# Designing a minibinder against the phosphohistidine phosphatase SixA

The target was the phosphohistidine phosphatase SixA from Marinimicrobium.

Target sequence: MKTLFIMRHGQAQTKASSDAERPLTARGEADVERVANALSDELSDLDQLWVSPYRRARQTAAIVNQVLGRGAEPVETELLTPEADLEALCAQLQACEEDNLMLVSHMPLVGDLIHYLTGAEPGRYTMGTASVACLTLDVVAGGVGELRWLRHRED

Starting binder: QRERDIEEYRRIRKRYKRALEQLKKYEEKRRKNGDRRVERVFRSLARLVRRLRRLIREYEDRLRAQ

Predicted structure:
């Protein structure tokens, strides 16, 4: 059984040389740090952290790693970009042998993944910036996952 | 306690129904394209179905005894 933590990146600046280069705001950094600290017990046994190569996601993952005291670098993957192929992501998750994974990614992908895995109606769960969802999965397949909790930056 | 057990029973049955639907889908995929990934998902779904069936039986027995 896998435990999957799905995090949307922190609040990002609106201006940058490109969308992929938009960095976190100071508030976004503070939100990520606060959420990561609040979840330190839940995240204490992470095997891997997978992250979108977009700057705001990389910065989010770095803050999470720092808060958790993790030495292992996040695994960058194109499978976590904003409009990455959901089926390809799920195939890679199923192929992974690690039991405790965190994904740092974007809307709409984080929402689509949660709804696909749980079978919930689209829009049932809202992922704000710095929100973290915890799922347990016996298998990475549609509708058979279980949402354990959803934590928002203001919770 | 009975109300809590009824709610959990319903949740487990819903998940069981979805797991069966997925198992059937992957049985068909396996028949058409039996690559290694499809086979692993099929086996994992089969294990989940067996576990959920056992849980359903346990809750049915518990509710019957109440």
């Amino acid at each position: 059984m896998k435990t999957l933590f799905i995090m949307r990146h922190g609040q990002a600046q609106t201006k940058a040389s490109s969308d992929a280069e938009r960095p976190l705001t100071a508030r976004g950094e503070a939100d990520v740090e606060r959420v990561a600290n609040a979840l330190s017990d839940e995240l204490s046994d992470l095997d891997q952290l997978w992250v979108s190569p977009y700057r705001r996601a990389r910065q989010t993952a770095a803050i999470v790693n720092q808060v958790l005291g993790r030495g292992a670098e996040p695994v960058e993957t194109e499978l976590l970009t904003p409009e990455a192929d959901l089926e390809a992501l799920c195939a890679q998750l199923q192929a992974c042998e690690e039991d405790n994974l965190m994904l740092v990614s974007h809307m709409p992908l984080v929402g689509d993944l949660i709804h696909y895995l749980t079978g919930a109606e689209p829009g049932r769960y809202t992922m704000g910036t710095a929100s973290v969802a915890c799922l347990t999965l016996d298998v990475v397949a549609g509708g058979v996952g279980e949402l354990r909790w959803l934590r928002h930056r203001e919770d | 306690q009975r109300e809590r057990d009824i709610e959990e029973y319903r949740r487990i049955r819903k998940r069981y129904k979805r797991a069966l639907e997925q198992l059937k889908k992957y049985e068909e995929k396996r028949r058409k394209n039996g690559d290694r990934r499809v086979e692993r998902v099929f086996r994992s779904l089969a294990r989940l179905v067996r576990r959920l069936r056992r849980l359903i039986r346990e809750y049915e027995d518990r509710l019957r005894a109440q």

All structures and binding effects described here were predicted by computer, not measured in a lab.

## Helix 2 and the target's D138 and V139

In step 1, the replacement L48F gave what was predicted to be an inferior binder. L48, on the binder's second helix, had rested against the target's D138 and V144, and with phenylalanine there the binder could not be placed reliably. The ring was probably too bulky for that spot. The starting design remained the parent sequence, the best so far and the basis for the next step.

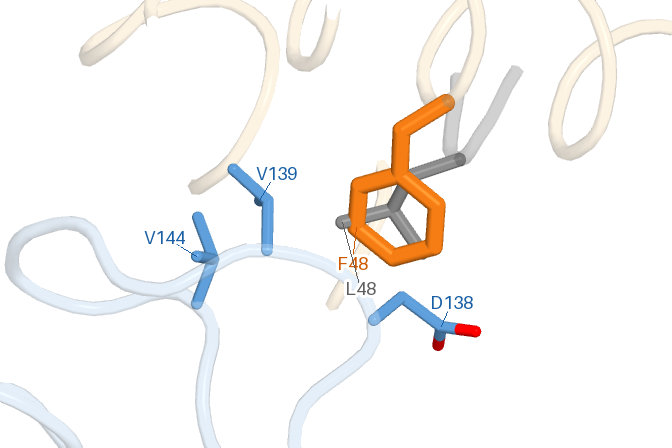
L48F beside the target's D138, V139 and V144, with the old side chain in gray, the new one in orange and target residues in blue. In every panel, a dashed line is a polar contact in that particular model; some don't hold up in repeat predictions, and the text doesn't count them.

Step 2 combined R40K and R51K, which made predicted binding stronger. On helix 2, R40 had made no lasting contact, whereas K40 formed a salt bridge with the target's E97. K51 preserved the arginine's salt bridge to D138. The new charge pair was a plausible cause, but neither replacement was tested alone. Both entered the parent sequence.

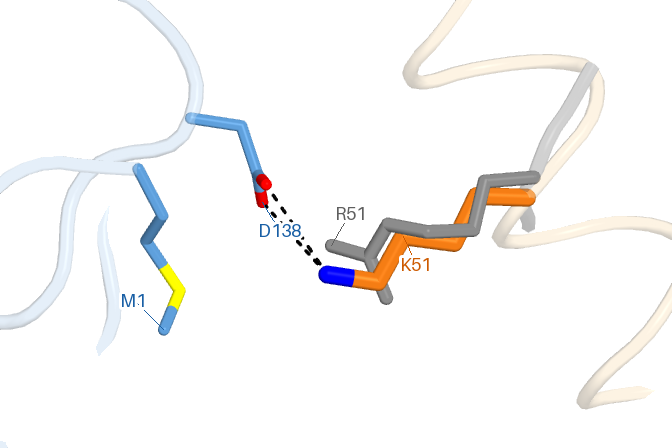
R51K with the target's M1 and D138.

For S44Q in step 3, the computed outcome against the parent sequence was a large gain. Glutamine lay against the target's V139, as serine had, and the new contacts appeared elsewhere. The binder's Q22 met the target's A141, its Y26 hydrogen-bonded to the target's Q94, and its K40 bonded to the Q94 backbone. The longer side chain may have settled both helices into a better position. S44Q was carried forward.

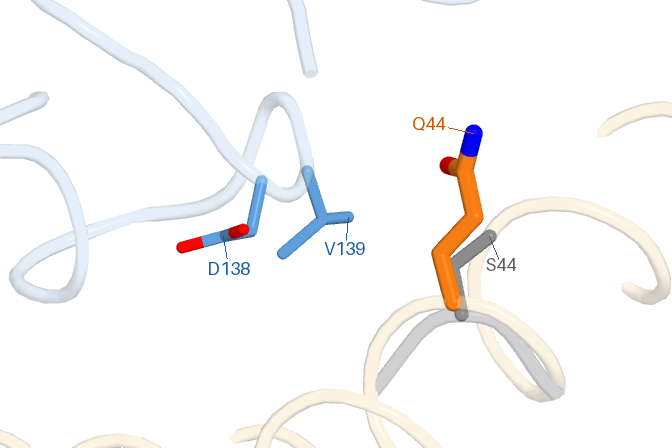
S44Q with the target's D138 and V139.

## Either side of the binder's turn

Step 4 changed the binder by R30A, and severe impairment of binding was predicted. R30, late in helix 1, had no stable contact with the target, yet the variant had no dependable binding arrangement. The contacts did not explain this, and R30 stayed.

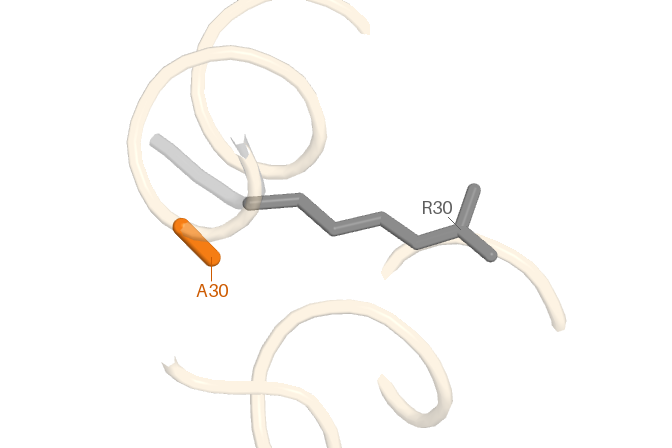
R30A, overlaid on the earlier design's pose, with no target residue near enough to show.

With R37M installed in step 5, the model gave a roughly equivalent binder. R37, early in helix 2, had leaned on the target's A91 and Q94 and hydrogen-bonded to Q94. Methionine kept only the packing against Q94, which suggested that a long, flexible side chain sufficed without the charge. The parent sequence kept arginine.

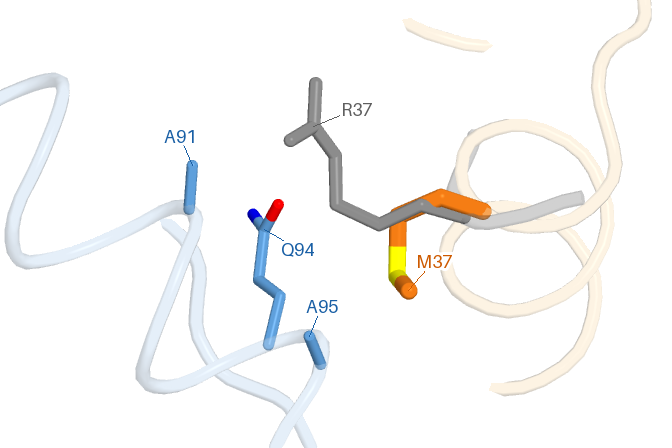
R37M with the target's A91, Q94 and A95.

## The faces of both helices

Step 6 paired R11T with L48K, and predicted binding became much weaker. The binder's R11 had only grazed the target's E146, while its L48 had packed against D138 and V144. No credible bound structure emerged. Lysine may have suited the nonpolar V144 poorly despite the acid nearby, but R11T could also have contributed. Neither was kept.

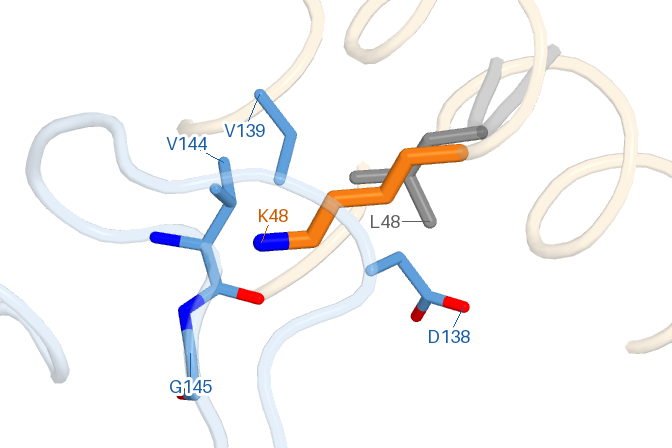
L48K, overlaid on the earlier design's pose, with the target's D138, V139, V144 and G145.

The computed outcome for Q22L with K40N, in step 7, was a heavy loss. The binder's Q22 had sat against the target loop at A141 and G142, and its K40 had engaged E97 and the Q94 backbone. The variant's placement was uncertain. Asparagine is too short and neutral to mimic lysine, a possible cause that could not be separated from Q22L. Both were discarded.

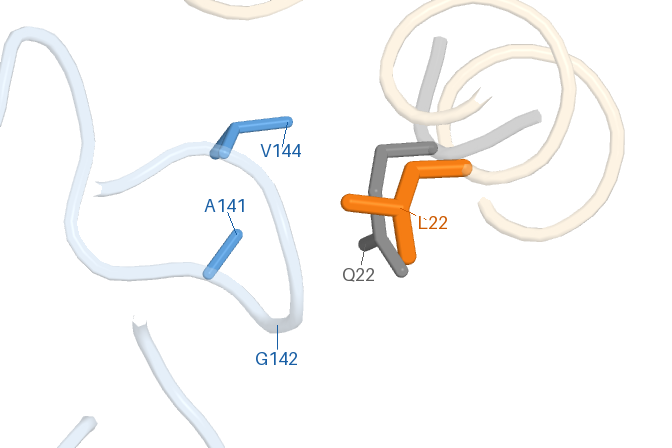
Q22L with the target's A141, G142 and V144.

Step 8 introduced A19P, and a sharp drop in predicted binding followed. The binder's A19 had just brushed the target's V144, and the proline variant could not be docked with confidence. Proline lacks the backbone NH that a helix needs, so it probably distorted helix 1. Alanine stayed.

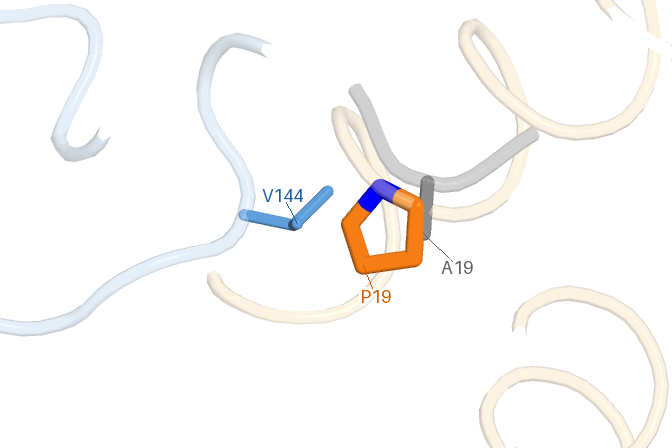
A19P with the target's V144.

With F42H in step 9, the binder was predicted to be superior. Neither residue at this helix 2 position touched the target consistently, but the binder's R18 gained a hydrogen bond to the backbone of the target's G143. The effect was presumably indirect, perhaps a shift in how the helices sat together. F42H joined the parent sequence.

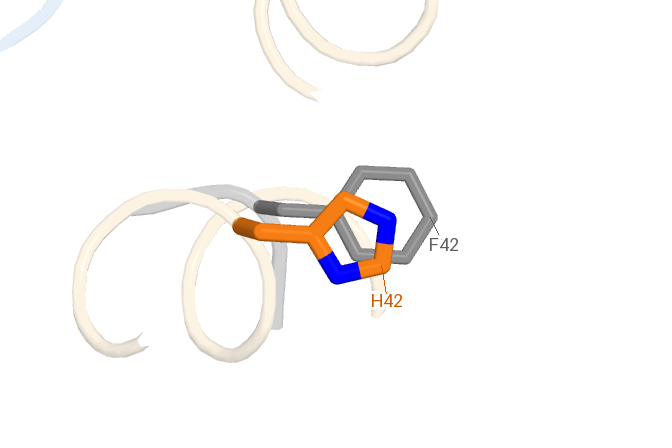
F42H, with no target residue near enough to show.

In step 10, Q22R together with L48F made modelled binding far weaker. The parent's Q22 had contacted the target's A141 and G142, and its L48 had contacted D138 and V144. The variant had no trustworthy placement. L48F had already been unfavorable alone, so this said little about arginine at 22. Both were dropped.

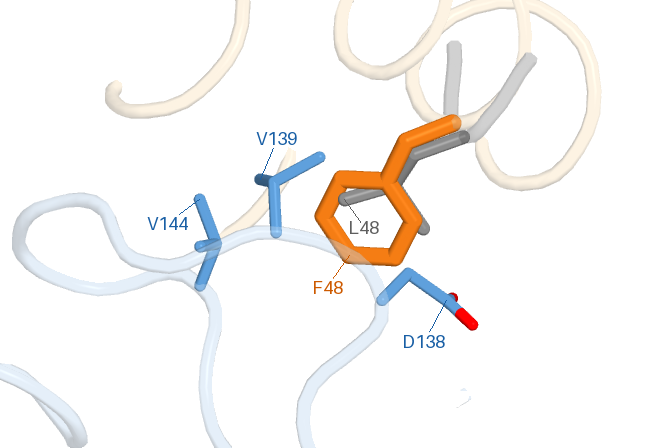
L48F with the target's D138, V139 and V144.

For L20I in step 11, the predicted result was a wash. Neither side chain at this helix 1 position held a contact with the target, which may be why a similar hydrophobic residue was tolerated. The binder's R11 lost its salt bridge to the target's E146 at no evident cost. The parent sequence was unchanged.

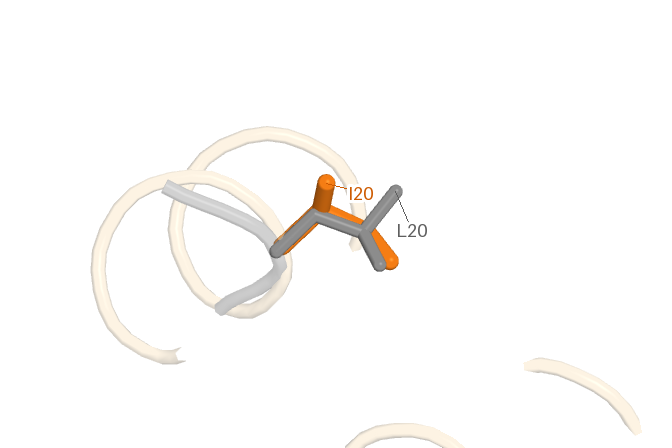
L20I, with no target residue near enough to show.

## Around the target's Q94 and its loop and strand from D138 to E146

Step 12 changed the binder by V41T, which was predicted to impair binding. Valine on helix 2 had packed against the target's Q94. Threonine hydrogen-bonded to it instead, as did the binder's Q44, but the binder's Y26 and R37 lost their bonds to Q94, and R37 left the target's A91. The new hydroxyl seemed to compete with a better existing network, and V41 was retained.

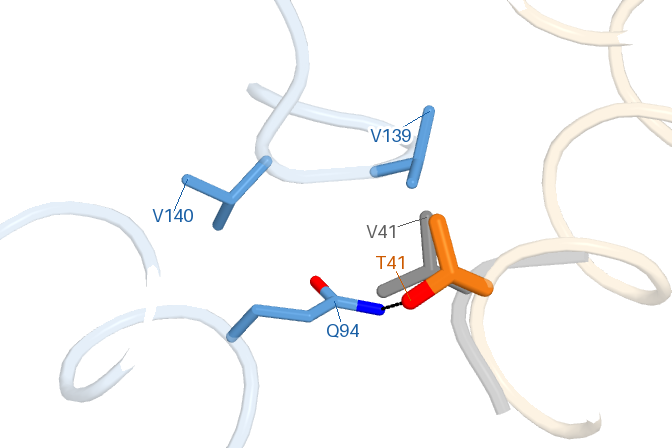
V41T with the target's Q94, V139 and V140.

With R15K in step 13, the binder came out about equivalent in the predictions. Lysine on helix 1 preserved the salt bridges to the target's D138 and E146 and the hydrogen bond to the V144 backbone, while its packing moved from E146 to V144. Either long, positive side chain apparently served. R15 stayed.

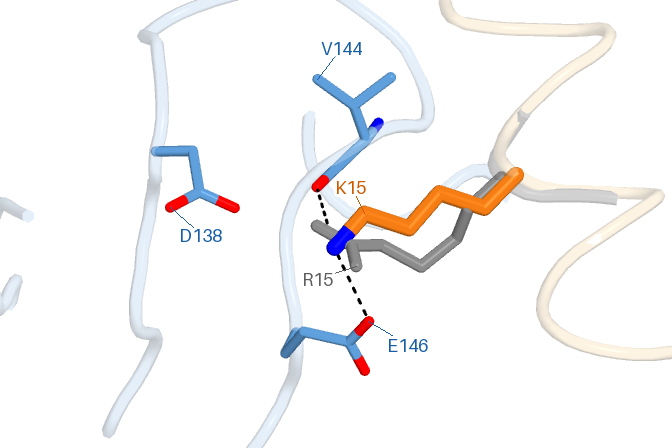
R15K with the target's D138, V144 and E146.

Y26Q, in step 14, made expected binding much weaker. The tyrosine on helix 1 had hydrogen-bonded to the target's Q94, and without it no reliable complex was modelled. Glutamine can form hydrogen bonds too, so the ring's reach or rigidity probably mattered. The replacement was rejected.

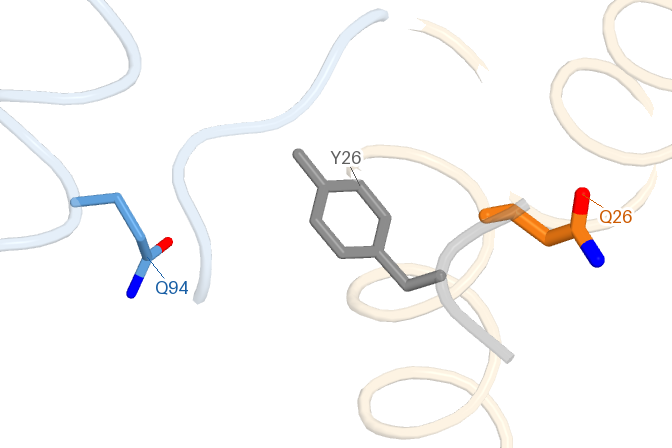
Y26Q with the target's Q94.

The predicted outcome for K40E in step 15 was a large loss. The binder's lysine had formed a salt bridge with the target's E97 and hydrogen bonds to the backbone of Q94 and C96. Glutamate merely skimmed Q94, and the binder's R18 also lost its bond to G143. A carboxylate cannot donate to backbone carbonyls and was likely repelled by E97. K40 stayed.

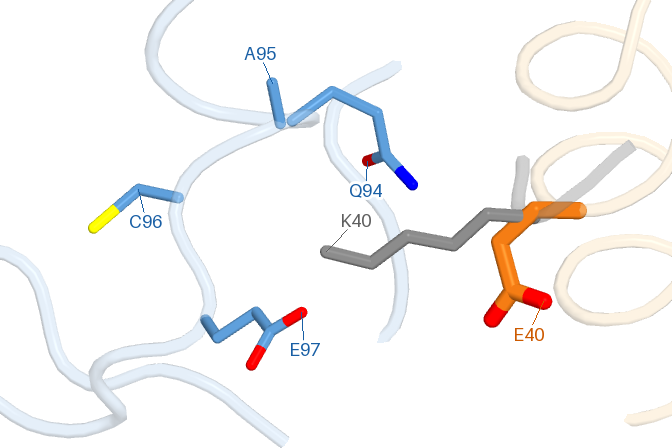
K40E with the target's Q94, A95, C96 and E97.

Step 16 brought in R37Y, and marked impairment of binding was predicted. Arginine's contacts with the target's A91 and Q94 gave way to packing on A95, and the binder's K40 lost its bond to the C96 backbone. Since methionine had been tolerated, the rigid ring was a likelier culprit than the missing charge. It was not adopted.

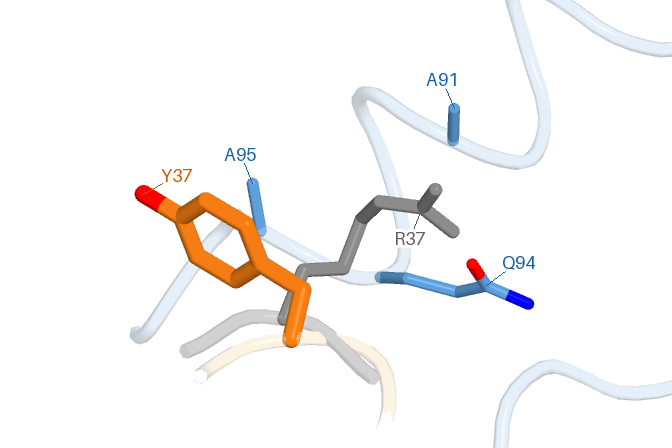
R37Y with the target's A91, Q94 and A95.

With R18Y in step 17, the computed binder was about as good as the parent sequence. Tyrosine on helix 1 still lay over the target's G119 and G143 and bonded to the G119 backbone, but lacked arginine's bonds to T118 and G143. The binder's R15 gained packing on V144 and lost its salt bridge to D138. Covering these glycines may have mattered more than any single bond. R18 remained.

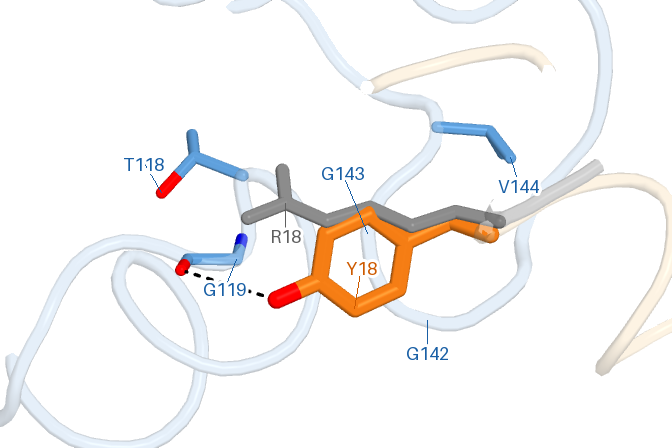
R18Y with the target's T118, G119, G142, G143 and V144.

In step 18, R37F made predicted binding far weaker. Like tyrosine, phenylalanine rested on the target's A95 instead of A91 and Q94, and the binder's K40 again lost its bond to C96. This pointed to the ring itself rather than tyrosine's hydroxyl. R37 was kept.

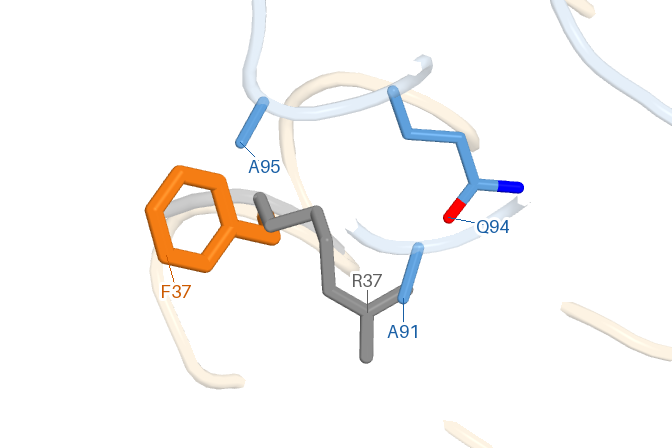
R37F with the target's A91, Q94 and A95.

## The whole interface

The best design carried R40K, F42H, S44Q and R51K. It was predicted to bind far better than the starting design, with a confidently modelled interface.

Final binder: QRERDIEEYRRIRKRYKRALEQLKKYEEKRRKNGDRRVEKVHRQLARLVRKLRRLIREYEDRLRAQ

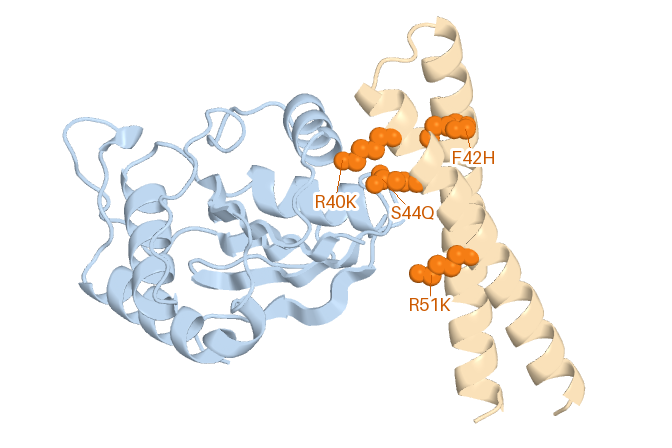
The final complex, with the target in pale blue, the binder in pale orange and side chains that differ from the start as orange spheres.

Around the target's Q94 and E97, the predictions favored a binder with tyrosine at 26, a long, flexible residue at 37, nonpolar valine at 41 and lysine at 40. Along the target's D138 to E146, they favored arginine or lysine at 15, with R11 and K51 supplying further salt bridges and Q22 resting on the loop. Q44 and L45 covered the target's V139, leucine suited position 48, and arginine or tyrosine at 18 covered the target's glycines. Away from the contacts, R30 and H42 were preferred for reasons that stayed unclear.

The predictions argued against aromatic rings at binder positions 37 and 48, a negative charge at 40, threonine at 41, glutamine at 26 and proline at 19.